Interviewer: The target is a bacterial gamma-butyrobetaine hydroxylase-like N-terminal domain-containing protein.

Target sequence: MAPDPRVYPSDIGPSEDERNLRVVWGDGVVSEYDPRSLRILCPCAGCVDEMTGERTLKAETVERGVYPTAIHYVGQYALQFVWSDGHSTGLYTFEYLREIWDRSVHEA

Starting antibody Fv, numbered sequentially along each chain: VH: QVQLVQSGAEVKKPGASVKVSCKASGYTKTARTRHWVRQAPGQGLEWMGRISLRMYILKYAPRLQDRVTMTRDTSTSTVYMELSSLRSEDTAVYYCARREKGSIAYWGQGTTVTVSS VL: DVVMTQSPLSLPVTLGQPASISCKSSQSVPNNSGKSKVNWFQQRPGQSPRRLIYETDKRDSGVPDRFSGSGSGTDFTLKISRVEAEDVGVYYCMQSTIMLTTFGQGTRLEIK

Here is the predicted structure of the unmutated complex.
Amino acid sequence: MAPDPRVYPSDIGPSEDERNLRVVWGDGVVSEYDPRSLRILCPCAGCVDEMTGERTLKAETVERGVYPTAIHYVGQYALQFVWSDGHSTGLYTFEYLREIWDRSVHEA
Amino acid sequence: QVQLVQSGAEVKKPGASVKVSCKASGYTKTARTRHWVRQAPGQGLEWMGRISLRMYILKYAPRLQDRVTMTRDTSTSTVYMELSSLRSEDTAVYYCARREKGSIAYWGQGTTVTVSS
Amino acid sequence: DVVMTQSPLSLPVTLGQPASISCKSSQSVPNNSGKSKVNWFQQRPGQSPRRLIYETDKRDSGVPDRFSGSGSGTDFTLKISRVEAEDVGVYYCMQSTIMLTTFGQGTRLEIK
Repeated sequence: MAPDPRVYPSDIGPSEDERNLRVVWGDGVVSEYDPRSLRILCPCAGCVDEMTGERTLKAETVERGVYPTAIHYVGQYALQFVWSDGHSTGLYTFEYLREIWDRSVHEA
Repeated sequence: QVQLVQSGAEVKKPGASVKVSCKASGYTKTARTRHWVRQAPGQGLEWMGRISLRMYILKYAPRLQDRVTMTRDTSTSTVYMELSSLRSEDTAVYYCARREKGSIAYWGQGTTVTVSS
Repeated sequence: DVVMTQSPLSLPVTLGQPASISCKSSQSVPNNSGKSKVNWFQQRPGQSPRRLIYETDKRDSGVPDRFSGSGSGTDFTLKISRVEAEDVGVYYCMQSTIMLTTFGQGTRLEIK
């Protein structure tokens, strides 16, 4: 079965100004992600309560200058970010990255 | 003004590897994405890949992805391109270039790599 | 892969006359800003390439206004309104708007 083009990235790289992560999706949508916003939205068990789904990470504890020092592909379905604050336990699925973007565009 | 200074010419035998460096200097932003482009004698330009220094995101040309490795040293604003399993067809000038306004803009002086038996 | 095809490959021009170089892509070259991301480079003999045009029609800093770019979809053009002796060299188009960066084969401009 062919992958859903909406959640299949055709390119992942830096935005034009080098500040953001840019993803080009198979359906042609281009999304950009501010690093701090992605860090705040880390989906790991330390940042989100597994039982309730509520975010336990407090945004004010995240440095304004946080950025990824490395980004690794995990299989063909996710990215792992190694953050400048030492955090690296979050697995950002392509579906989750697309959800983040769709939410931000839908309601600002 | 930004300057991209590349390492010196190399002569290699088939099957060997070569590692070319590219250092950014000057009074400008040095963390810009770098590209590697090569040019065989009398031929056109061939894009080899790019490396983001800030986020360490890589993209290699599919034809070369099995043989090319790009790395960085952010403390010196230097990127490296290593090409393995060299063939005579890899004889070329290897250019480092910096992204500006969304695409390749500033180019280093080039590094001649000669592969001969 | 997107293939960029230039024509002509060899362009002899009389000093002071116009020159026109075509670049055609195998696929439409889309972008989010409504502008295609086709770039033009000049490589003078013995030198590294130099960017002339970015985003199809924007001149880089220090590029003379006799150089202009245009195009959309799959067809792009670099024009030199009056060729000067210093314009001798090879000209390349390049696209970088989708997964890969691809150069045309180059057009060698020479003075007759």

All structures and binding outcomes here are computed predictions, not measurements.

What does the first step, VL Met99 to Phe, do?

Designer: Predicted affinity falls. The methionine, in CDR-L3, rests against target Ser10. With phenylalanine there, the antibody cannot be placed reliably on the target, so there are no new contacts to explain the loss. The starting design remains the incumbent.

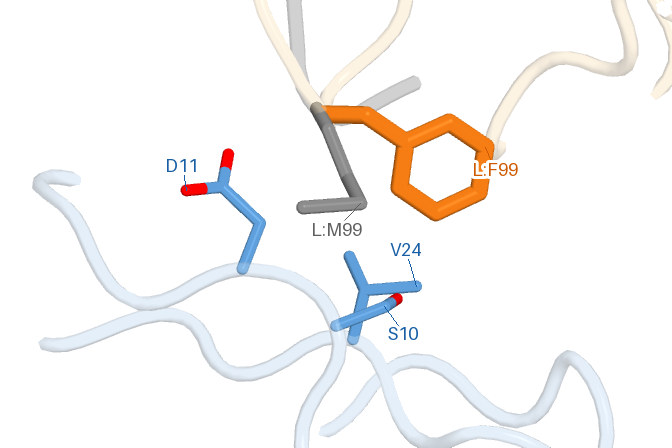
VL Met99 to Phe near target Ser10, Asp11 and Val24, with the old side chain gray, the new one orange and target residues blue. Throughout, dashed lines are the polar contacts of just the one model drawn; only those that persist from model to model count as bonds in the text.

Interviewer: What about VH Tyr56 to Asn?

Designer: Predicted affinity rises, and this design becomes the incumbent. The tyrosine in CDR-H2 lies against target Ala70, whereas asparagine only grazes target Thr69, Ala70 and Ile71. Such light contact does not explain the gain, though a smaller, neutral side chain may be easier to fit beside this strand.

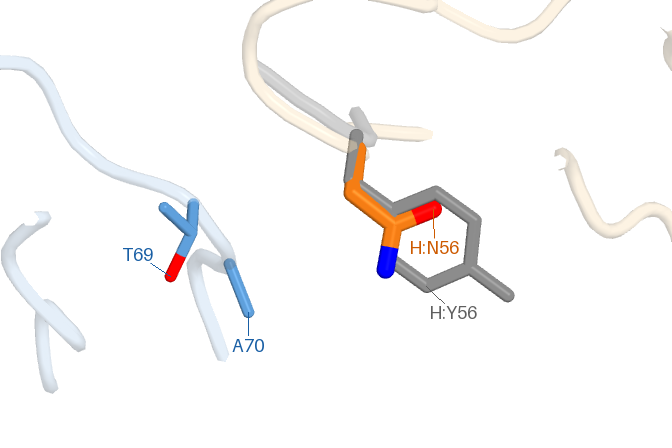
VH Tyr56 to Asn, beside target Thr69 and Ala70.

Interviewer: How does VH Arg50 to Ile fare?

Designer: It is a far poorer predicted binder. This CDR-H2 arginine forms a salt bridge with target Asp11 and a hydrogen bond to the backbone of target Ile12. An isoleucine side chain can make neither, which may be part of why no dependable binding arrangement emerges.

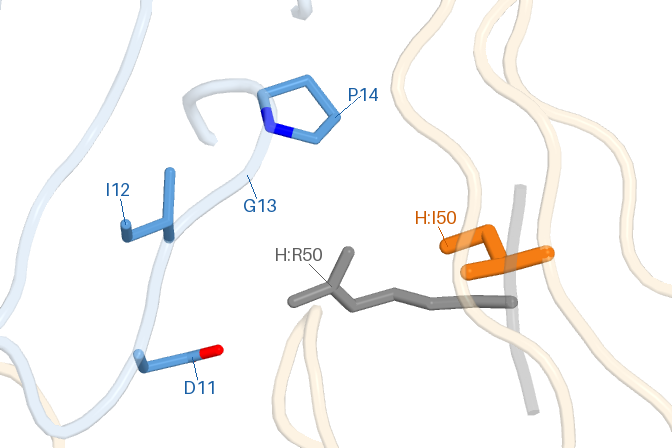
VH Arg50 to Ile, with target Asp11, Ile12, Gly13 and Pro14.

Interviewer: And VH Asn56 to Asp?

Designer: That is predicted to be strongly deleterious. Asparagine sits lightly along target Thr69 to Ile71, while the aspartate variant's placement is uncertain. The two side chains are almost the same size, so I suspect the added negative charge or the loss of the amide's hydrogen bond donor.

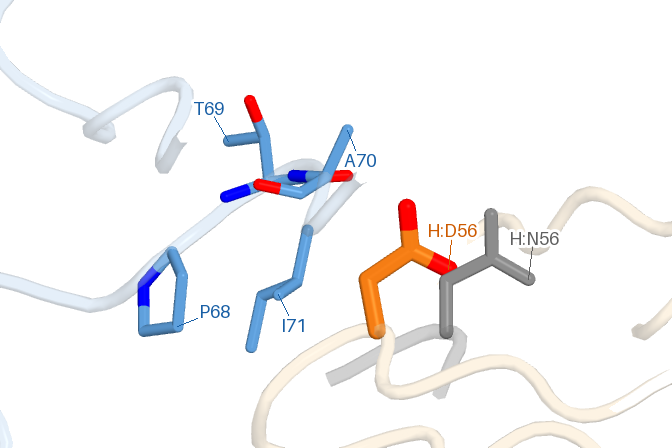
VH Asn56 to Asp, alongside target Pro68 through Ile71.

Interviewer: In CDR-H3, what comes of VH Gly102 to Asn?

Designer: The change is predicted to be neutral and is not kept. Glycine hardly reaches target Glu16, whereas asparagine leans on it and adds a backbone hydrogen bond. Meanwhile, VL Lys37 loses its salt bridge to that same glutamate, so the gain and the loss may cancel.

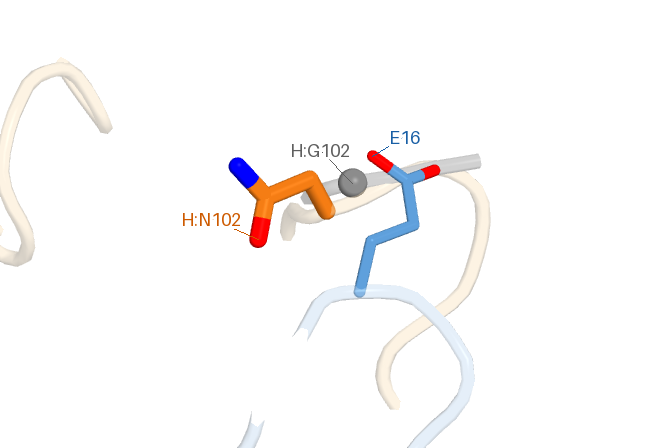
VH Gly102 to Asn, next to target Glu16.

Interviewer: What happens with VH Ile57 to Phe?

Designer: Predicted affinity rises sharply, and VH Phe57 joins VH Asn56 in the incumbent. Isoleucine at this CDR-H2 position touches target Ile12, Gly13 and Ile71. The ring keeps those contacts and extends to target Leu21 and Tyr73, probably filling a hydrophobic patch more completely. The gain comes even though two salt bridges disappear, VH Arg50 with target Asp11 and VL Lys37 with target Glu16.

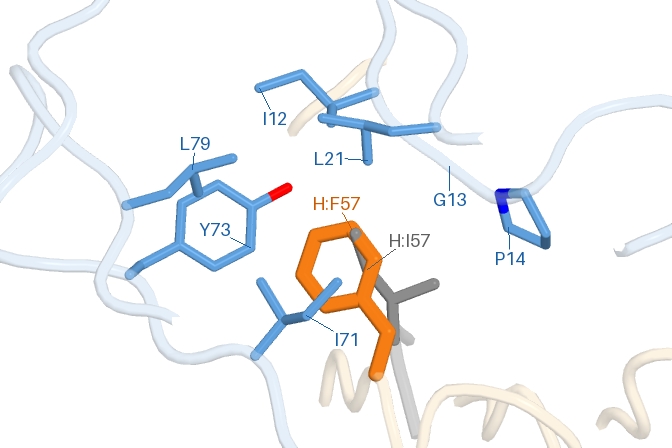
VH Ile57 to Phe, among target Ile12, Gly13, Leu21, Ile71 and Tyr73.

Interviewer: On this incumbent, what does VH Arg50 to Ile give?

Designer: Predicted affinity falls steeply. The arginine still donates a hydrogen bond to the backbone of target Ile12, and with isoleucine the complex has no trustworthy model. Since the salt bridge is already gone, that interaction cannot be the arginine's whole value.

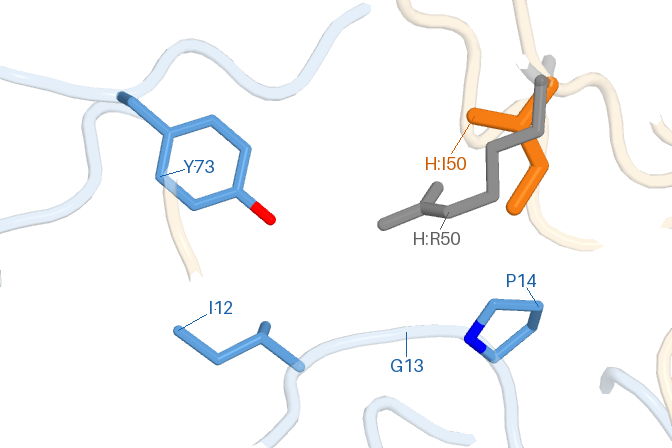
VH Arg50 to Ile, near target Ile12, Gly13, Pro14 and Tyr73.

Interviewer: Where does VH Met55 to Trp lead?

Designer: To a much poorer predicted binder. The CDR-H2 methionine nestles among target Pro14, Asn20, Pro68 and Ile71. Tryptophan keeps these and adds contact with target Leu21 and a main-chain hydrogen bond with target Ile71. However, VH Phe57 loses target Leu21, VH Arg54 leaves target Arg19, and VL Asn32 loses its hydrogen bond to target Arg22. The bulky ring may win its contacts at the expense of the wider fit.

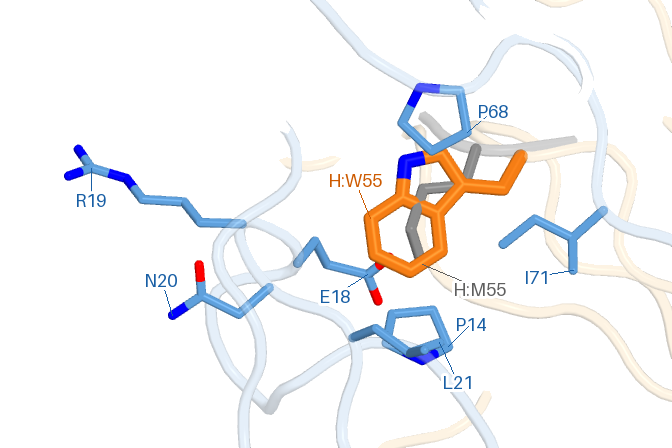
VH Met55 to Trp, among target Pro14, Asn20, Leu21, Pro68 and Ile71.

Interviewer: How about VH Arg50 to Tyr?

Designer: It is predicted to be highly deleterious. Tyrosine merely brushes target Ile12, Gly13 and Pro14, without replacing arginine's hydrogen bond to the target backbone. VH Arg99 also loses its bond to the backbone of target Pro14. A rigid ring seems a poor substitute for a long, flexible, charged donor.

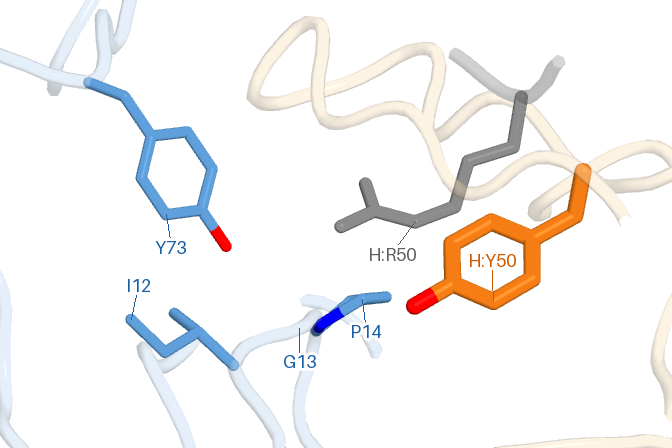
VH Arg50 to Tyr, facing target Ile12, Gly13, Pro14 and Tyr73.

Interviewer: What does VH Asn56 to Asp do in this background?

Designer: Predicted affinity falls a long way. Asparagine now contacts target Ala70 and hydrogen bonds to the backbone of target Thr69, while aspartate leaves the binding geometry unresolved. If the amide donates to a backbone carbonyl, a carboxylate could not take over that role.

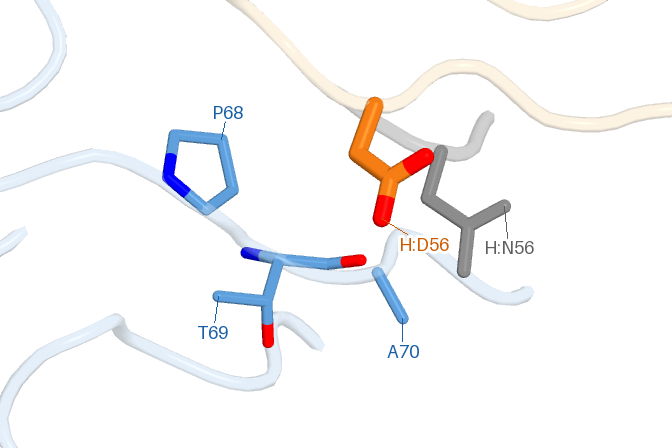
VH Asn56 to Asp, by target Pro68, Thr69 and Ala70.

Interviewer: And in CDR-H1, VH Ala31 to Asn?

Designer: Predicted affinity is essentially unchanged, so the incumbent stands. Both residues only skim target Glu18, which suggests a peripheral position. The contacts of VH Arg54 with target Arg19 and VL Asn32 with target Arg22 vanish here too, at no evident cost, so they probably do not explain the earlier tryptophan result.

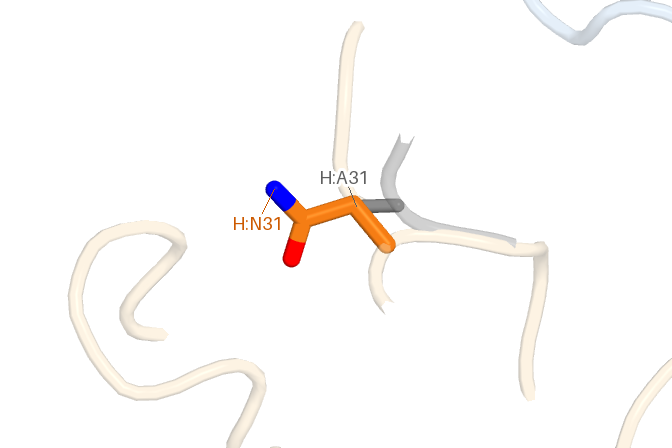
VH Ala31 to Asn, with no target residue near enough to be drawn.

Interviewer: What is the result of VL Met99 to Phe on the current incumbent?

Designer: It is predicted to be beneficial and is carried forward. Methionine has no consistent target contact by now, whereas phenylalanine meets target Tyr73, Gln76 and Phe94, a partly aromatic surface that plausibly suits a ring. The antibody also shifts. VH Asn56 gains a main-chain hydrogen bond with target Ile71, and VH Arg54 and VH Met55 reach target Tyr67, while VH Thr33 and VH Arg50 lose their bonds to target Glu18 and Ile12, respectively.

This same change lowers predicted affinity in the starting design, so its benefit appears to depend on VH Asn56, VH Phe57 or both.

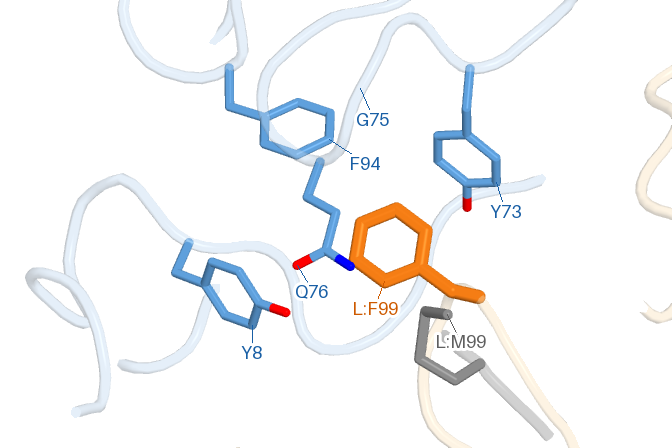
VL Met99 to Phe, with target Tyr8, Tyr73, Gly75, Gln76 and Phe94.

Interviewer: Next door, what does VL Ile98 to Tyr do?

Designer: It makes a poorer predicted binder. Isoleucine fits against target Pro9 through Ile12, Tyr73 and Phe94, with a backbone hydrogen bond to that tyrosine. After the change the antibody moves, and the new ring lies along target Ile12 to Pro14, with a backbone hydrogen bond to target Asp11. VH Asn56 and VH Leu58 lose their main-chain bonds to target Ile71. The ring may be too large for the isoleucine's site.

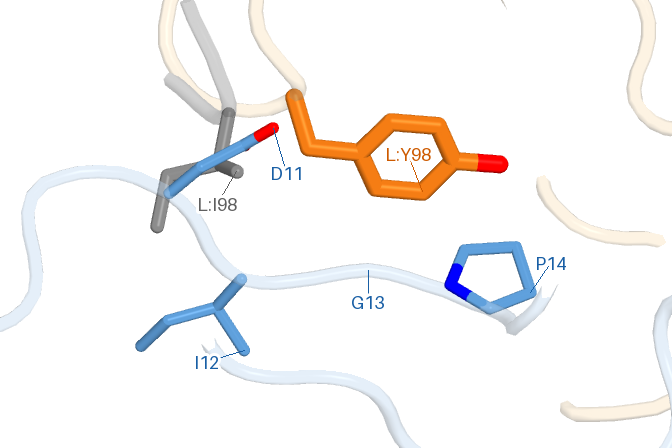
VL Ile98 to Tyr near target Asp11 through Pro14, with the old binder laid onto the new pose.

Interviewer: How does VH Met55 to Phe turn out?

Designer: Predicted affinity falls sharply. Methionine now touches target Pro14, Asn20, Leu21, Tyr67 and Ile71. Phenylalanine trades target Tyr67 for Pro68, while VH Arg54 also loses target Tyr67 and VH Phe57 loses target Gly13. A flexible chain probably follows this surface better than a flat ring.

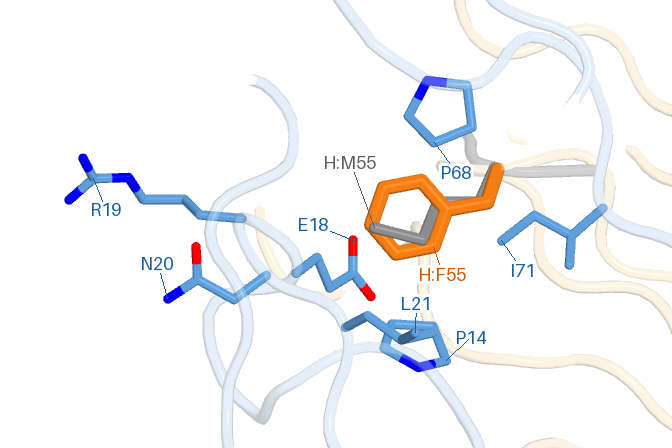
VH Met55 to Phe, amid target Pro14, Asn20, Leu21, Pro68 and Ile71.

Interviewer: And VH Met55 to Trp on this incumbent?

Designer: That is predicted to be deleterious. Tryptophan spreads to target Arg19, Pro35 and Pro68 but gives up target Tyr67, and VH Asn56 loses its hydrogen bonds to target Thr69 and Ile71. As in the other aromatic variants at this position, the ring seems to disturb its neighbors.

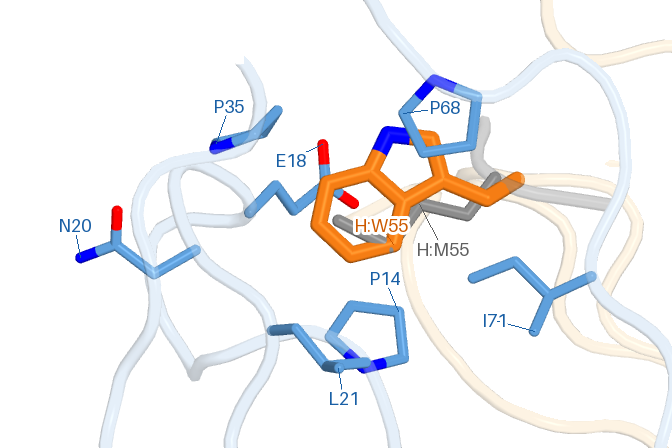
VH Met55 to Trp, near target Pro14, Asn20, Leu21, Pro35, Pro68 and Ile71.

Interviewer: What follows from VL Ile98 to Val?

Designer: A far poorer predicted binder. Valine retains the contacts with target Pro9 through Ile12 and the backbone hydrogen bond to target Tyr73, but no longer presses against target Tyr73 and Phe94. It is only one carbon smaller, which suggests that reaching those aromatic residues matters greatly.

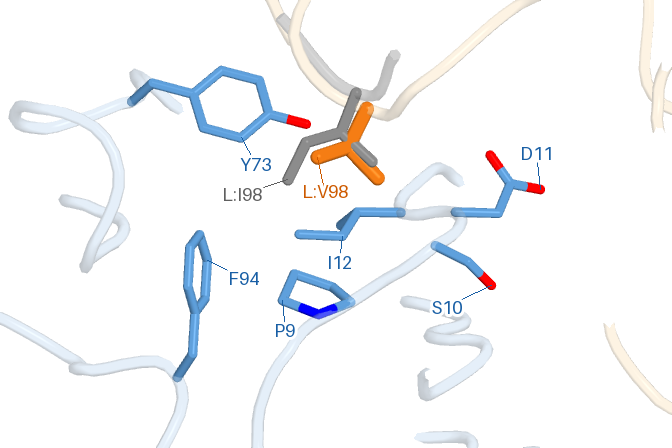
VL Ile98 to Val, with target Pro9 through Ile12, Tyr73 and Phe94.

Interviewer: What about VH Arg50 to Tyr in this setting?

Designer: Predicted affinity falls heavily. Arginine makes only glancing contact with target Tyr73, and tyrosine finds no stable partner. The antibody shifts, VH Arg54 and VH Met55 leave target Tyr67, and VH Leu58 loses its main-chain bond to target Ile71. The arginine's own contacts do not explain so large an effect, though it may help position CDR-H2.

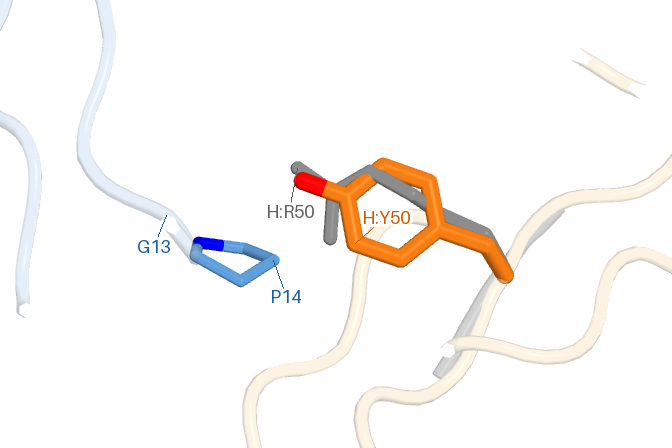
VH Arg50 to Tyr near target Gly13 and Pro14, with the old binder laid onto the new pose.

Interviewer: Which design is best overall?

Designer: The incumbent carrying VH Tyr56 to Asn, VH Ile57 to Phe and VL Met99 to Phe. It is a far better predicted binder than the start, with a confidently modeled interface.

Its sequence is: VH: QVQLVQSGAEVKKPGASVKVSCKASGYTKTARTRHWVRQAPGQGLEWMGRISLRMNFLKYAPRLQDRVTMTRDTSTSTVYMELSSLRSEDTAVYYCARREKGSIAYWGQGTTVTVSS VL: DVVMTQSPLSLPVTLGQPASISCKSSQSVPNNSGKSKVNWFQQRPGQSPRRLIYETDKRDSGVPDRFSGSGSGTDFTLKISRVEAEDVGVYYCMQSTIFLTTFGQGTRLEIK

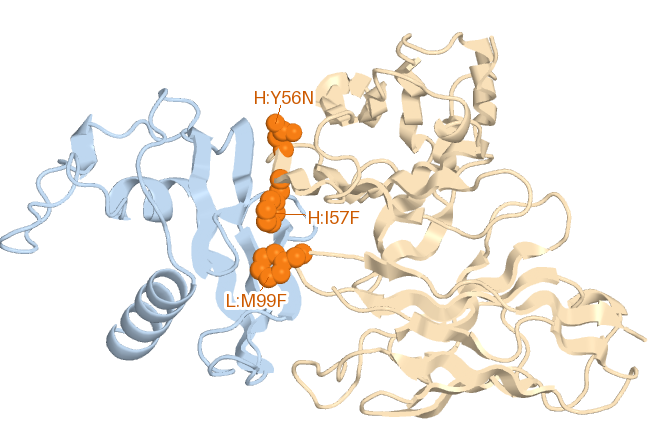
The whole final complex, with the target pale blue, the binder pale orange and the side chains that differ from the start as orange spheres.

Interviewer: So what does this target want from a binder?

Designer: The predictions favor closely fitted hydrophobic contacts from CDR-H2 and CDR-L3 around target Ile12, Ile71, Tyr73 and Phe94. That means phenylalanine at VH 57, flexible methionine at VH 55, isoleucine at VL 98 and, once the CDR-H2 changes are present, phenylalanine at VL 99. They also favor a small, neutral amide at VH 56 beside the backbone of target Thr69, main-chain bonds from VH 56 and VH 58 to target Ile71, and arginine at VH 50. VH Arg32 and VH Arg99 form salt bridges with target Glu16 and Asp11, respectively, though no step tests their worth.

The predictions argue against aspartate at VH 56, aromatic rings at VH 55, valine or tyrosine at VL 98, and isoleucine or tyrosine at VH 50. They favor a larger side chain where it reaches more of the target while leaving CDR-H2 well seated.